Engineer: The target is a RES domain-containing protein from Corynebacterium, possibly a single domain of it: MGVEHFVNETEHLTRLRAQLLTGQAPTPLQLLTAWTRSGHPELLMPQERWIDLFNNAHMPTPDQPVNVYRGAHVDEWTYQHYGMSWTTSRQAAVIFARQRHEVRTVLTATAPVGAILVDCEAVYARARAQGLRLSTAEPEVIVDPLLITDVRQVPERSRTDRLGIESIINRRRIL

The starting design is a 75-residue minibinder: MSPSPRLSPEQRAELRQHLERALERFMSRYGASPELLAAYREVDRILRDNPNGDVAALVAALDRLFREVQRVSAR

Co-folded model of the target and the binder:
């Protein structure tokens, strides 16, 4: 019974779907657990529906702008359509981008007040204060990507090293 | 409160369209399997053919779909 990671717990998504179909409101922790432990919440419903659910759940959110990072698939940058899971840790985003075999890049932005739908650490901190035992998680925030307008790529190495790589890429495009 | 809401025909069509598009994006990034496609077809069949909205059957089929999604993406 090999279980490494493992929150491959699709039952959280299916329970959420059943709650929504039967008119039951999920708790903030149920909603966040379904989001964080399912792997692919976008298959259940589009971003707009997730944004509505988070907004209606009165989740804890920051009261000031926050710098956020994401190890995103390069298509998100190319098409300007970003995912909702970001982190306040640049290094966590770099690790995610480098540990995948897909082509990824590190994105950054300053999320204004109201753009962060959930401060995940705050939800977990409240649950721990109420006696629940929860593992430490990365400092994740869930973002409404429509409210972020200044997304930038973060260079991973020095400018000199990046210029060498970019020169090779630009040669191939021209050719 | 207790009678389960039924999905309207419009909501069912919207969910079918969403699943089709979302699964196409997933498969372009992670690949597919015969089991994933079979699970998707079962969800789609239930949404198409069951206008009274049998919630239990839909939830069970979604659970199978999400399990196959996890298997493909974990490869």
């Amino acid at each position: 019974m090999g279980v490494e990671h493992f929150v491959n717990e699709t039952e959280h998504l299916t329970r959420l779907r059943a709650q929504l179909l039967t008119g039951q409101a999920p708790t903030p922790l149920q909603l966040l657990t379904a989001w964080t432990r399912s792997g692919h919440p976008e298959l259940l419903m589009p971003q707009e529906r997730w944004i509505d659910l988070f907004n209606n759940a009165h989740m804890p959110t920051p009261d000031q702008p926050v710098n956020v990072y994401r190890g995103a698939h390069v298509d998100e940058w190319t098409y300007q359509h970003y995912g909702m899971s970001w982190t306040t840790s640049r290094q966590a985003a770099v690790i995610f981008a480098r540990q995948r075999h897909e082509v990824r890049t590190v994105l950054t932005a300053t999320a204004p007040v109201g753009a962060i739908l959930v401060d995940c650490e705050a939800v977990y901190a409240r649950a721990r204060a109420q006696g629940l035992r929860l593992s430490t998680a990365e400092p994740e925030v869930i973002v409404d990507p429509l409210l972020i307008t200044d997304v930038r790529q973060v260079p991973e190495r020095s400018r000199t090293d990046r210029l060498g790589i970019e020169s090779i890429i630009n040669r191939r495009r021209i050719l | 409160m207790s009678p389960s809401p039924r999905l309207s025909p419009e909501q069912r069509a919207e969910l079918r369209q969403h699943l089709e598009r979302a699964l196409e994006r997933f498969m372009s990034r992670y690949g597919a399997s015969p089991e994933l496609l079979a699970a998707y077809r079962e969800v789609d069949r239930i949404l198409r053919d069951n206008p009274n909205g049998d919630v239990a059957a839909l939830v069970a089929a979604l659970d199978r779909l999400f399990r196959e999604v996890q298997r493909v993406s974990a490869r």

Analyst: Every structure and binding outcome here is predicted from modeled complexes, not measured.

Engineer: The first step is H18->N/R29->E. Binder H18 hydrogen-bonds to the backbone of target E42 and rests on M45 and P46, while binder R29 lies against target H73. Does this reduce binding?

Analyst: Yes, predicted binding falls sharply, and no reliable pose emerges. Asparagine may be too small to replace the ring, or the charge reversal may be at fault. The starting design remains the current lead.

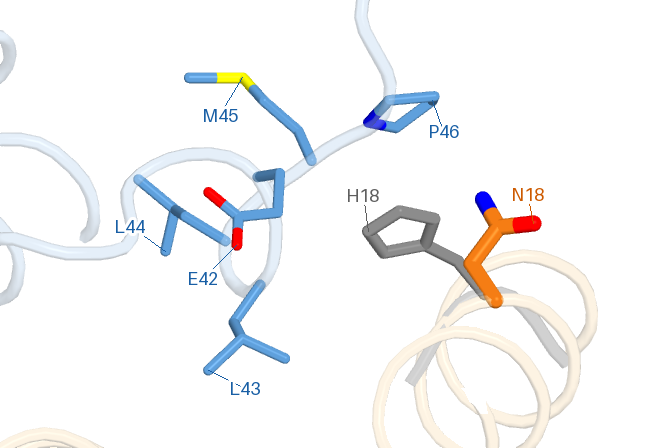
H18->N overlaid on the earlier pose near target E42, M45 and P46, with the old side chain gray, the new one orange and target residues blue. These views use one predicted model apiece and draw its polar contacts as dashes; the description keeps to bonds found in a majority of the models.

Engineer: Tell me whether R29->Q/V69->K affects binding. Binder R29 touches target H73, and binder V69 sits against target H40 and L43.

Analyst: It seems to: predicted binding weakens greatly, with no dependable placement. A charged lysine may suit the nonpolar L43 poorly, though losing the arginine could also matter.

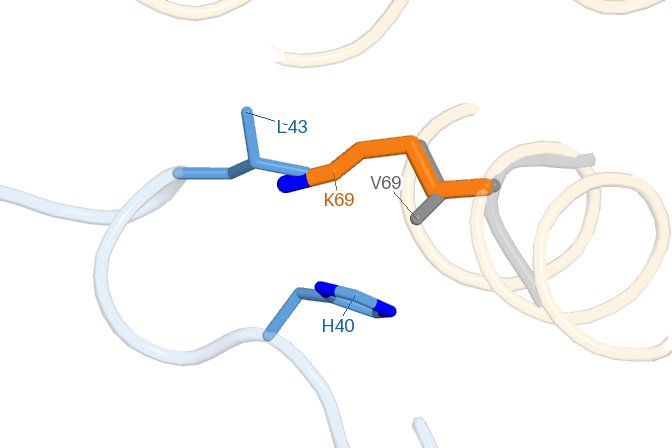
V69->K overlaid on the earlier pose beside target H40 and L43.

Engineer: Would L15->E/A74->S disrupt binding? L15, in the binder's first helix, only grazes target L44, and binder A74 has no lasting contact.

Analyst: No, it enhances predicted binding and becomes the current lead. E15 forms salt bridges with target R17 and R49, while S74 stays uninvolved. Pairing an acid with two arginines probably outweighs the contacts lost elsewhere, including binder S73's hydrogen bond to target H40.

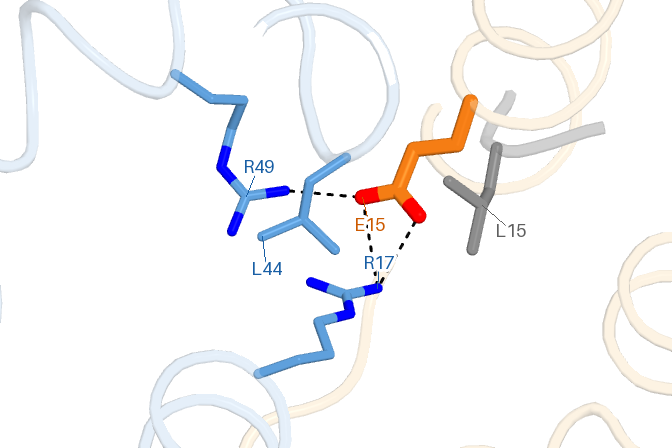
L15->E with target R17, L44 and R49.

Engineer: Binder Y30 leans on target H40, and binder Q70 now has no consistent partner. Describe the binding consequence of Y30->L/Q70->R.

Analyst: Decline. The predicted drop is steep and leaves no trustworthy pose. Leucine may be a poor replacement for an aromatic ring against the histidine, but the added arginine cannot be ruled out.

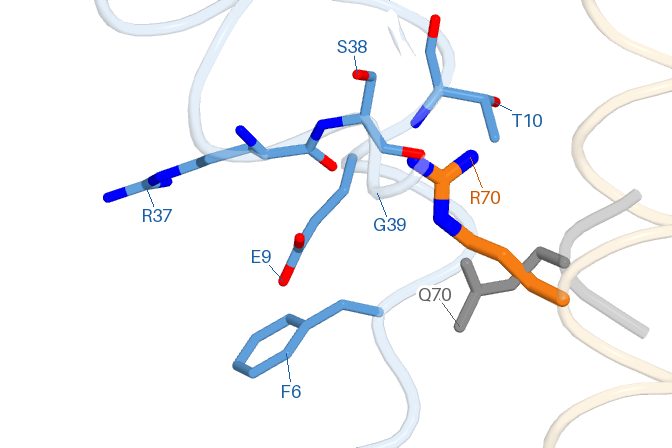
Q70->R overlaid on the earlier pose near target E9, T10, R37 and S38.

Engineer: Would E20->K/L62->D bind less well than the current lead? Binder E20 makes no regular contact, and L62, in the binder's third helix, lies along target R17.

Analyst: No, it is predicted to bind better, so both substitutions carry forward. D62 makes a salt bridge with target R17, and binder S73 regains its bond to target H40, though binder F66 leaves target L43. K20 finds no partner, so a second acid at R17 is the likelier explanation.

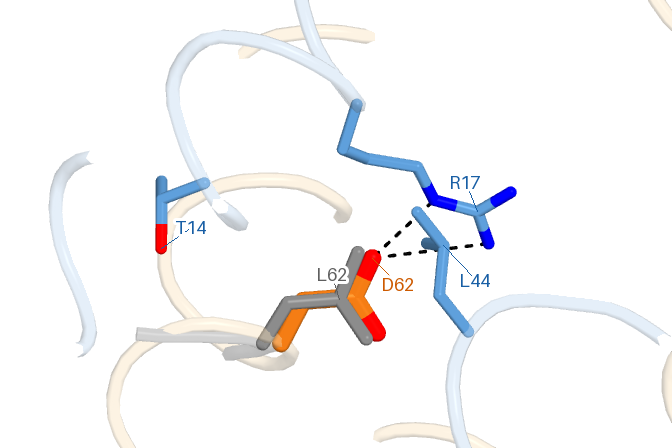
L62->D with target T14, R17 and L44.

Engineer: Is H18->V/R29->Y/D63->Q an improvement? Binder H18 holds the target's E42 backbone, M45 and P46, binder R29 meets target H73, and binder D63 touches target T14.

Analyst: No, it is a large predicted setback, and the pose shifts. V18 keeps only target P46, Y29 loses target H73, and Q63 stays on target T14. Binder E15 trades target R17 for R49. Valine's side chain cannot hydrogen-bond, which may help unseat the first helix.

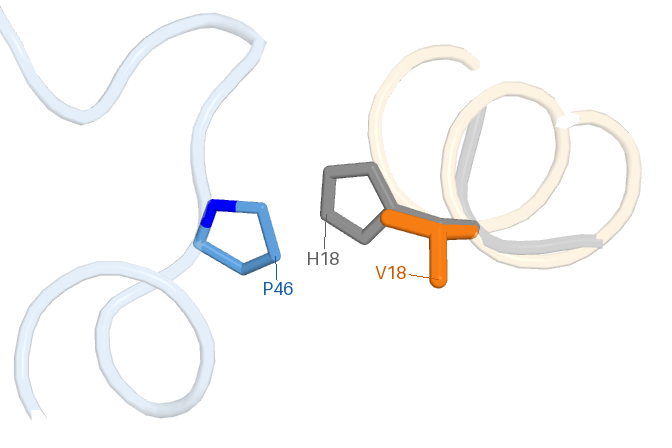
H18->V beside target P46, with the old binder overlaid on the new pose.

Engineer: Does K20->R/F26->L/A39->V reduce binding? Of these binder residues, only F26 has a steady contact, with target H40.

Analyst: Yes, severely in the prediction, which settles on no clear pose. Losing another ring beside target H40 is a plausible cause, although a bulkier residue at binder position 39 could also disturb the helix bundle.

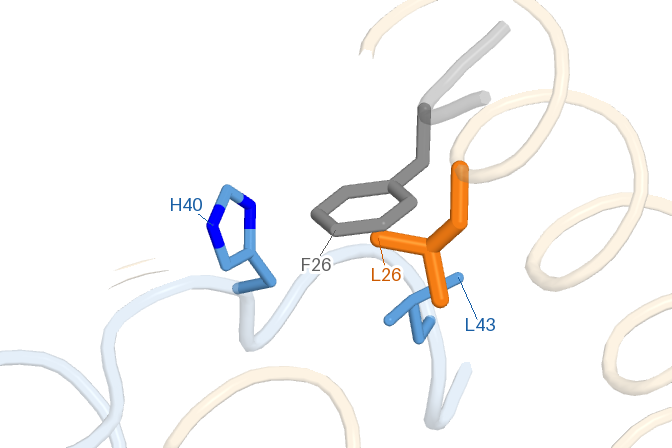
F26->L overlaid on the earlier pose near target H40 and L43.

Engineer: Tell me whether D62->Q/F66->Y affects binding. Binder D62 pairs with target R17, and binder F66 nestles against target T10, L13 and L44.

Analyst: It doesn't appear to: predicted binding is about level, and the current lead stays. Q62 hydrogen-bonds to target R17, and Y66 keeps target T10 and L13 but not L44. A neutral polar partner may be enough for that arginine at this position.

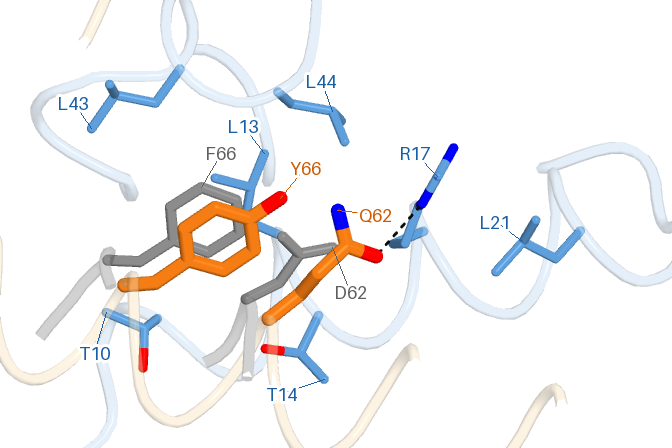
D62->Q/F66->Y with target T10, L13, R17 and L44.

Engineer: Would R6->M/R67->D disrupt binding? R6, in the binder's opening loop, has no persistent contact, and binder R67 touches target T10.

Analyst: Yes, binding is predicted to be badly disrupted, with no credible pose. The old contacts do little to explain so large a loss.

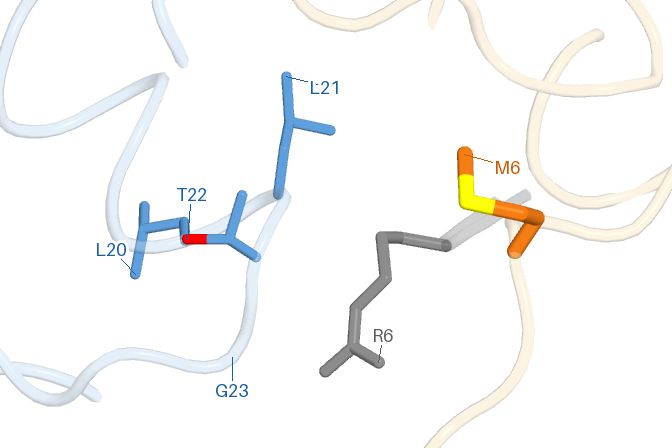
R6->M overlaid on the earlier pose near target L21, T22 and G23.

Engineer: Binder E15 pairs with target R17, binder Y30 rests on target H40, and binder V59 on target A18. Give me a verdict on E15->D/Y30->R/V59->E.

Analyst: Decline, and a large one in the prediction, which cannot place the binder reliably. Aspartate shortens the reach toward target R17, while the other substitutions put charges where uncharged side chains made contact. Any of them could be responsible.

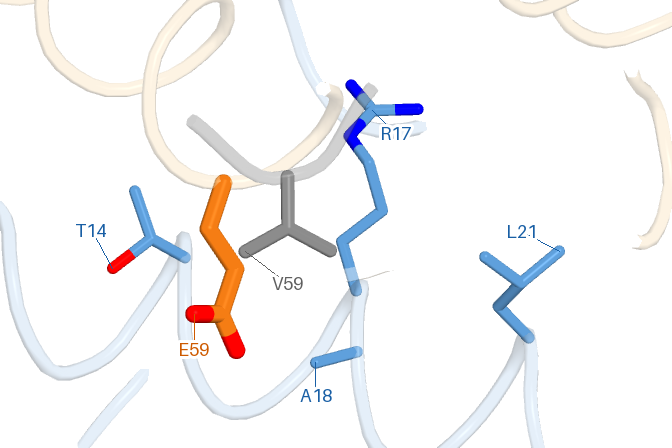
V59->E with target T14, R17, A18 and L21.

Engineer: Would E15->R/A22->L bind less well than the current lead? Binder E15 has its salt bridge to target R17, and binder A22 fits against target L43.

Analyst: Yes, far less well by prediction, with no convincing pose. The new arginine would probably repel target R17 and R49, and leucine may crowd a spot where alanine fits.

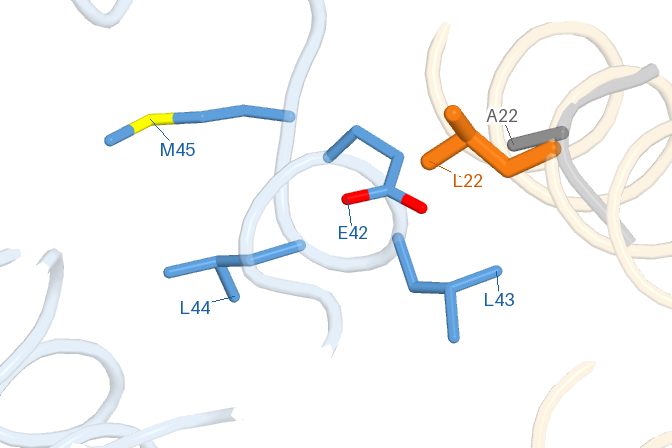
A22->L overlaid on the earlier pose near target E42, L43 and L44.

Engineer: Is P5->L/F66->L/V69->A an improvement? Binder P5 currently has no firm contact, F66 covers target T10, L13 and L44, and binder V69 meets target H40 and L43.

Analyst: Yes, a predicted improvement, and it becomes the current lead. L5 reaches target L21, L66 keeps all three partners, and A69 only brushes its two. Binder E15 adds target R49, and binder H18 bonds to the target's L43 backbone, while binder V55, V59 and D63 lose some packing. Smaller side chains may let the binder settle differently, but no single substitution can take the credit.

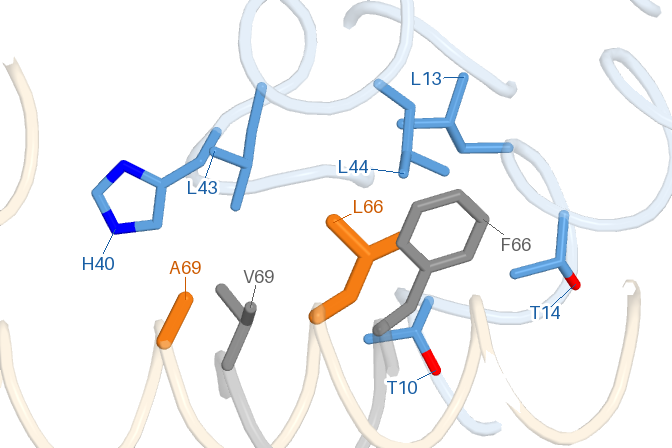
F66->L/V69->A with target T10, L13, H40, L43 and L44.

Engineer: Does E15->L/V59->I reduce binding? Binder E15 bridges target R17 and R49, while binder V59 only skims target T14 and A18.

Analyst: Yes, it reduces predicted binding. I59 gains contact with target A18, but L15 has only glancing contact with target R17 and L44, and binder D62 loses some packing. The missing salt bridges are the likely cause, consistent with the earlier gain when glutamate came in.

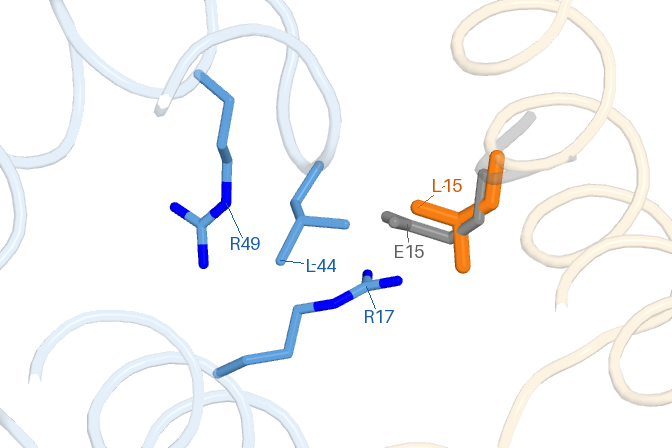
E15->L with target R17, L44 and R49.

Engineer: Tell me whether A69->Y/S73->D affects binding. Binder A69 lightly touches target H40 and L43, and binder S73 hydrogen-bonds to that histidine.

Analyst: It doesn't appear to, so the current lead stays. In the model, Y69 lies against target H40 and L43. D73 gains a salt bridge with target R100 but gives up the hydrogen bond and sits near the like-charged target E102. Binder F26 also moves from target H40 to L43. Gains and losses may cancel.

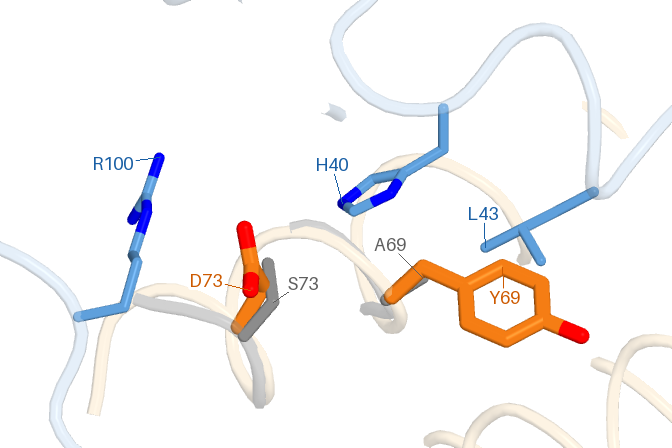
A69->Y/S73->D with target H40, L43 and R100.

Engineer: Would L47->I/D62->E disrupt binding? Binder L47 just grazes target R17, and binder D62 pairs with that arginine while touching target T14 and L44.

Analyst: No, predicted binding looks undisturbed, and neither substitution is kept. I47 has no stable contact, while E62 retains the salt bridge and target L44. Either acid's length seems to work here.

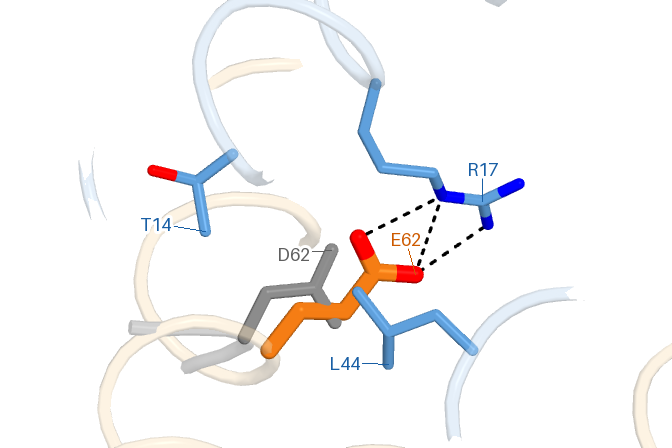
D62->E with target T14, R17 and L44.

Engineer: Which design is best overall?

Analyst: The one carrying P5->L/L15->E/E20->K/L62->D/F66->L/V69->A/A74->S, which has a confidently modeled interface and is predicted to bind far better than the start: MSPSLRLSPEQRAEERQHLKRALERFMSRYGASPELLAAYREVDRILRDNPNGDVAALVAADDRLLREAQRVSSR

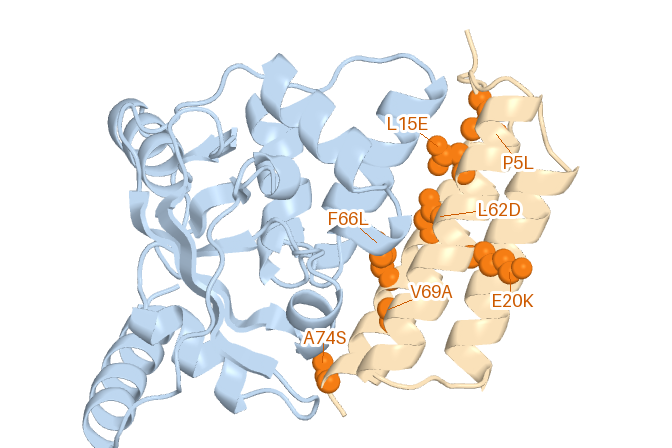
The final complex, with the target pale blue, the binder pale orange and side chains that differ from the start as orange spheres.

Engineer: What does this target want from a binder?

Analyst: The predictions favor acids facing its arginines: glutamate at binder position 15 for target R17 and R49, and aspartate at 62 for R17, where glutamate or glutamine also appears acceptable. They favor nonpolar contact from binder L5 and L7 to target L21, and from binder L66 to target T10, L13 and L44. Position 69 accommodates alanine or tyrosine.

They also favor keeping binder H18 on the backbone of target E42 and L43, a small residue at 22 against target L43, and the rings of binder F26 and Y30 on target H40. Binder R29 belongs with these, touching target H73 and pairing with target D75 in the final model.

Replacing those residues, putting leucine or arginine at binder position 15, or adding charge at 59 or 69 all accompany predicted losses. Since the substitutions always come in groups, each of these preferences is an inference.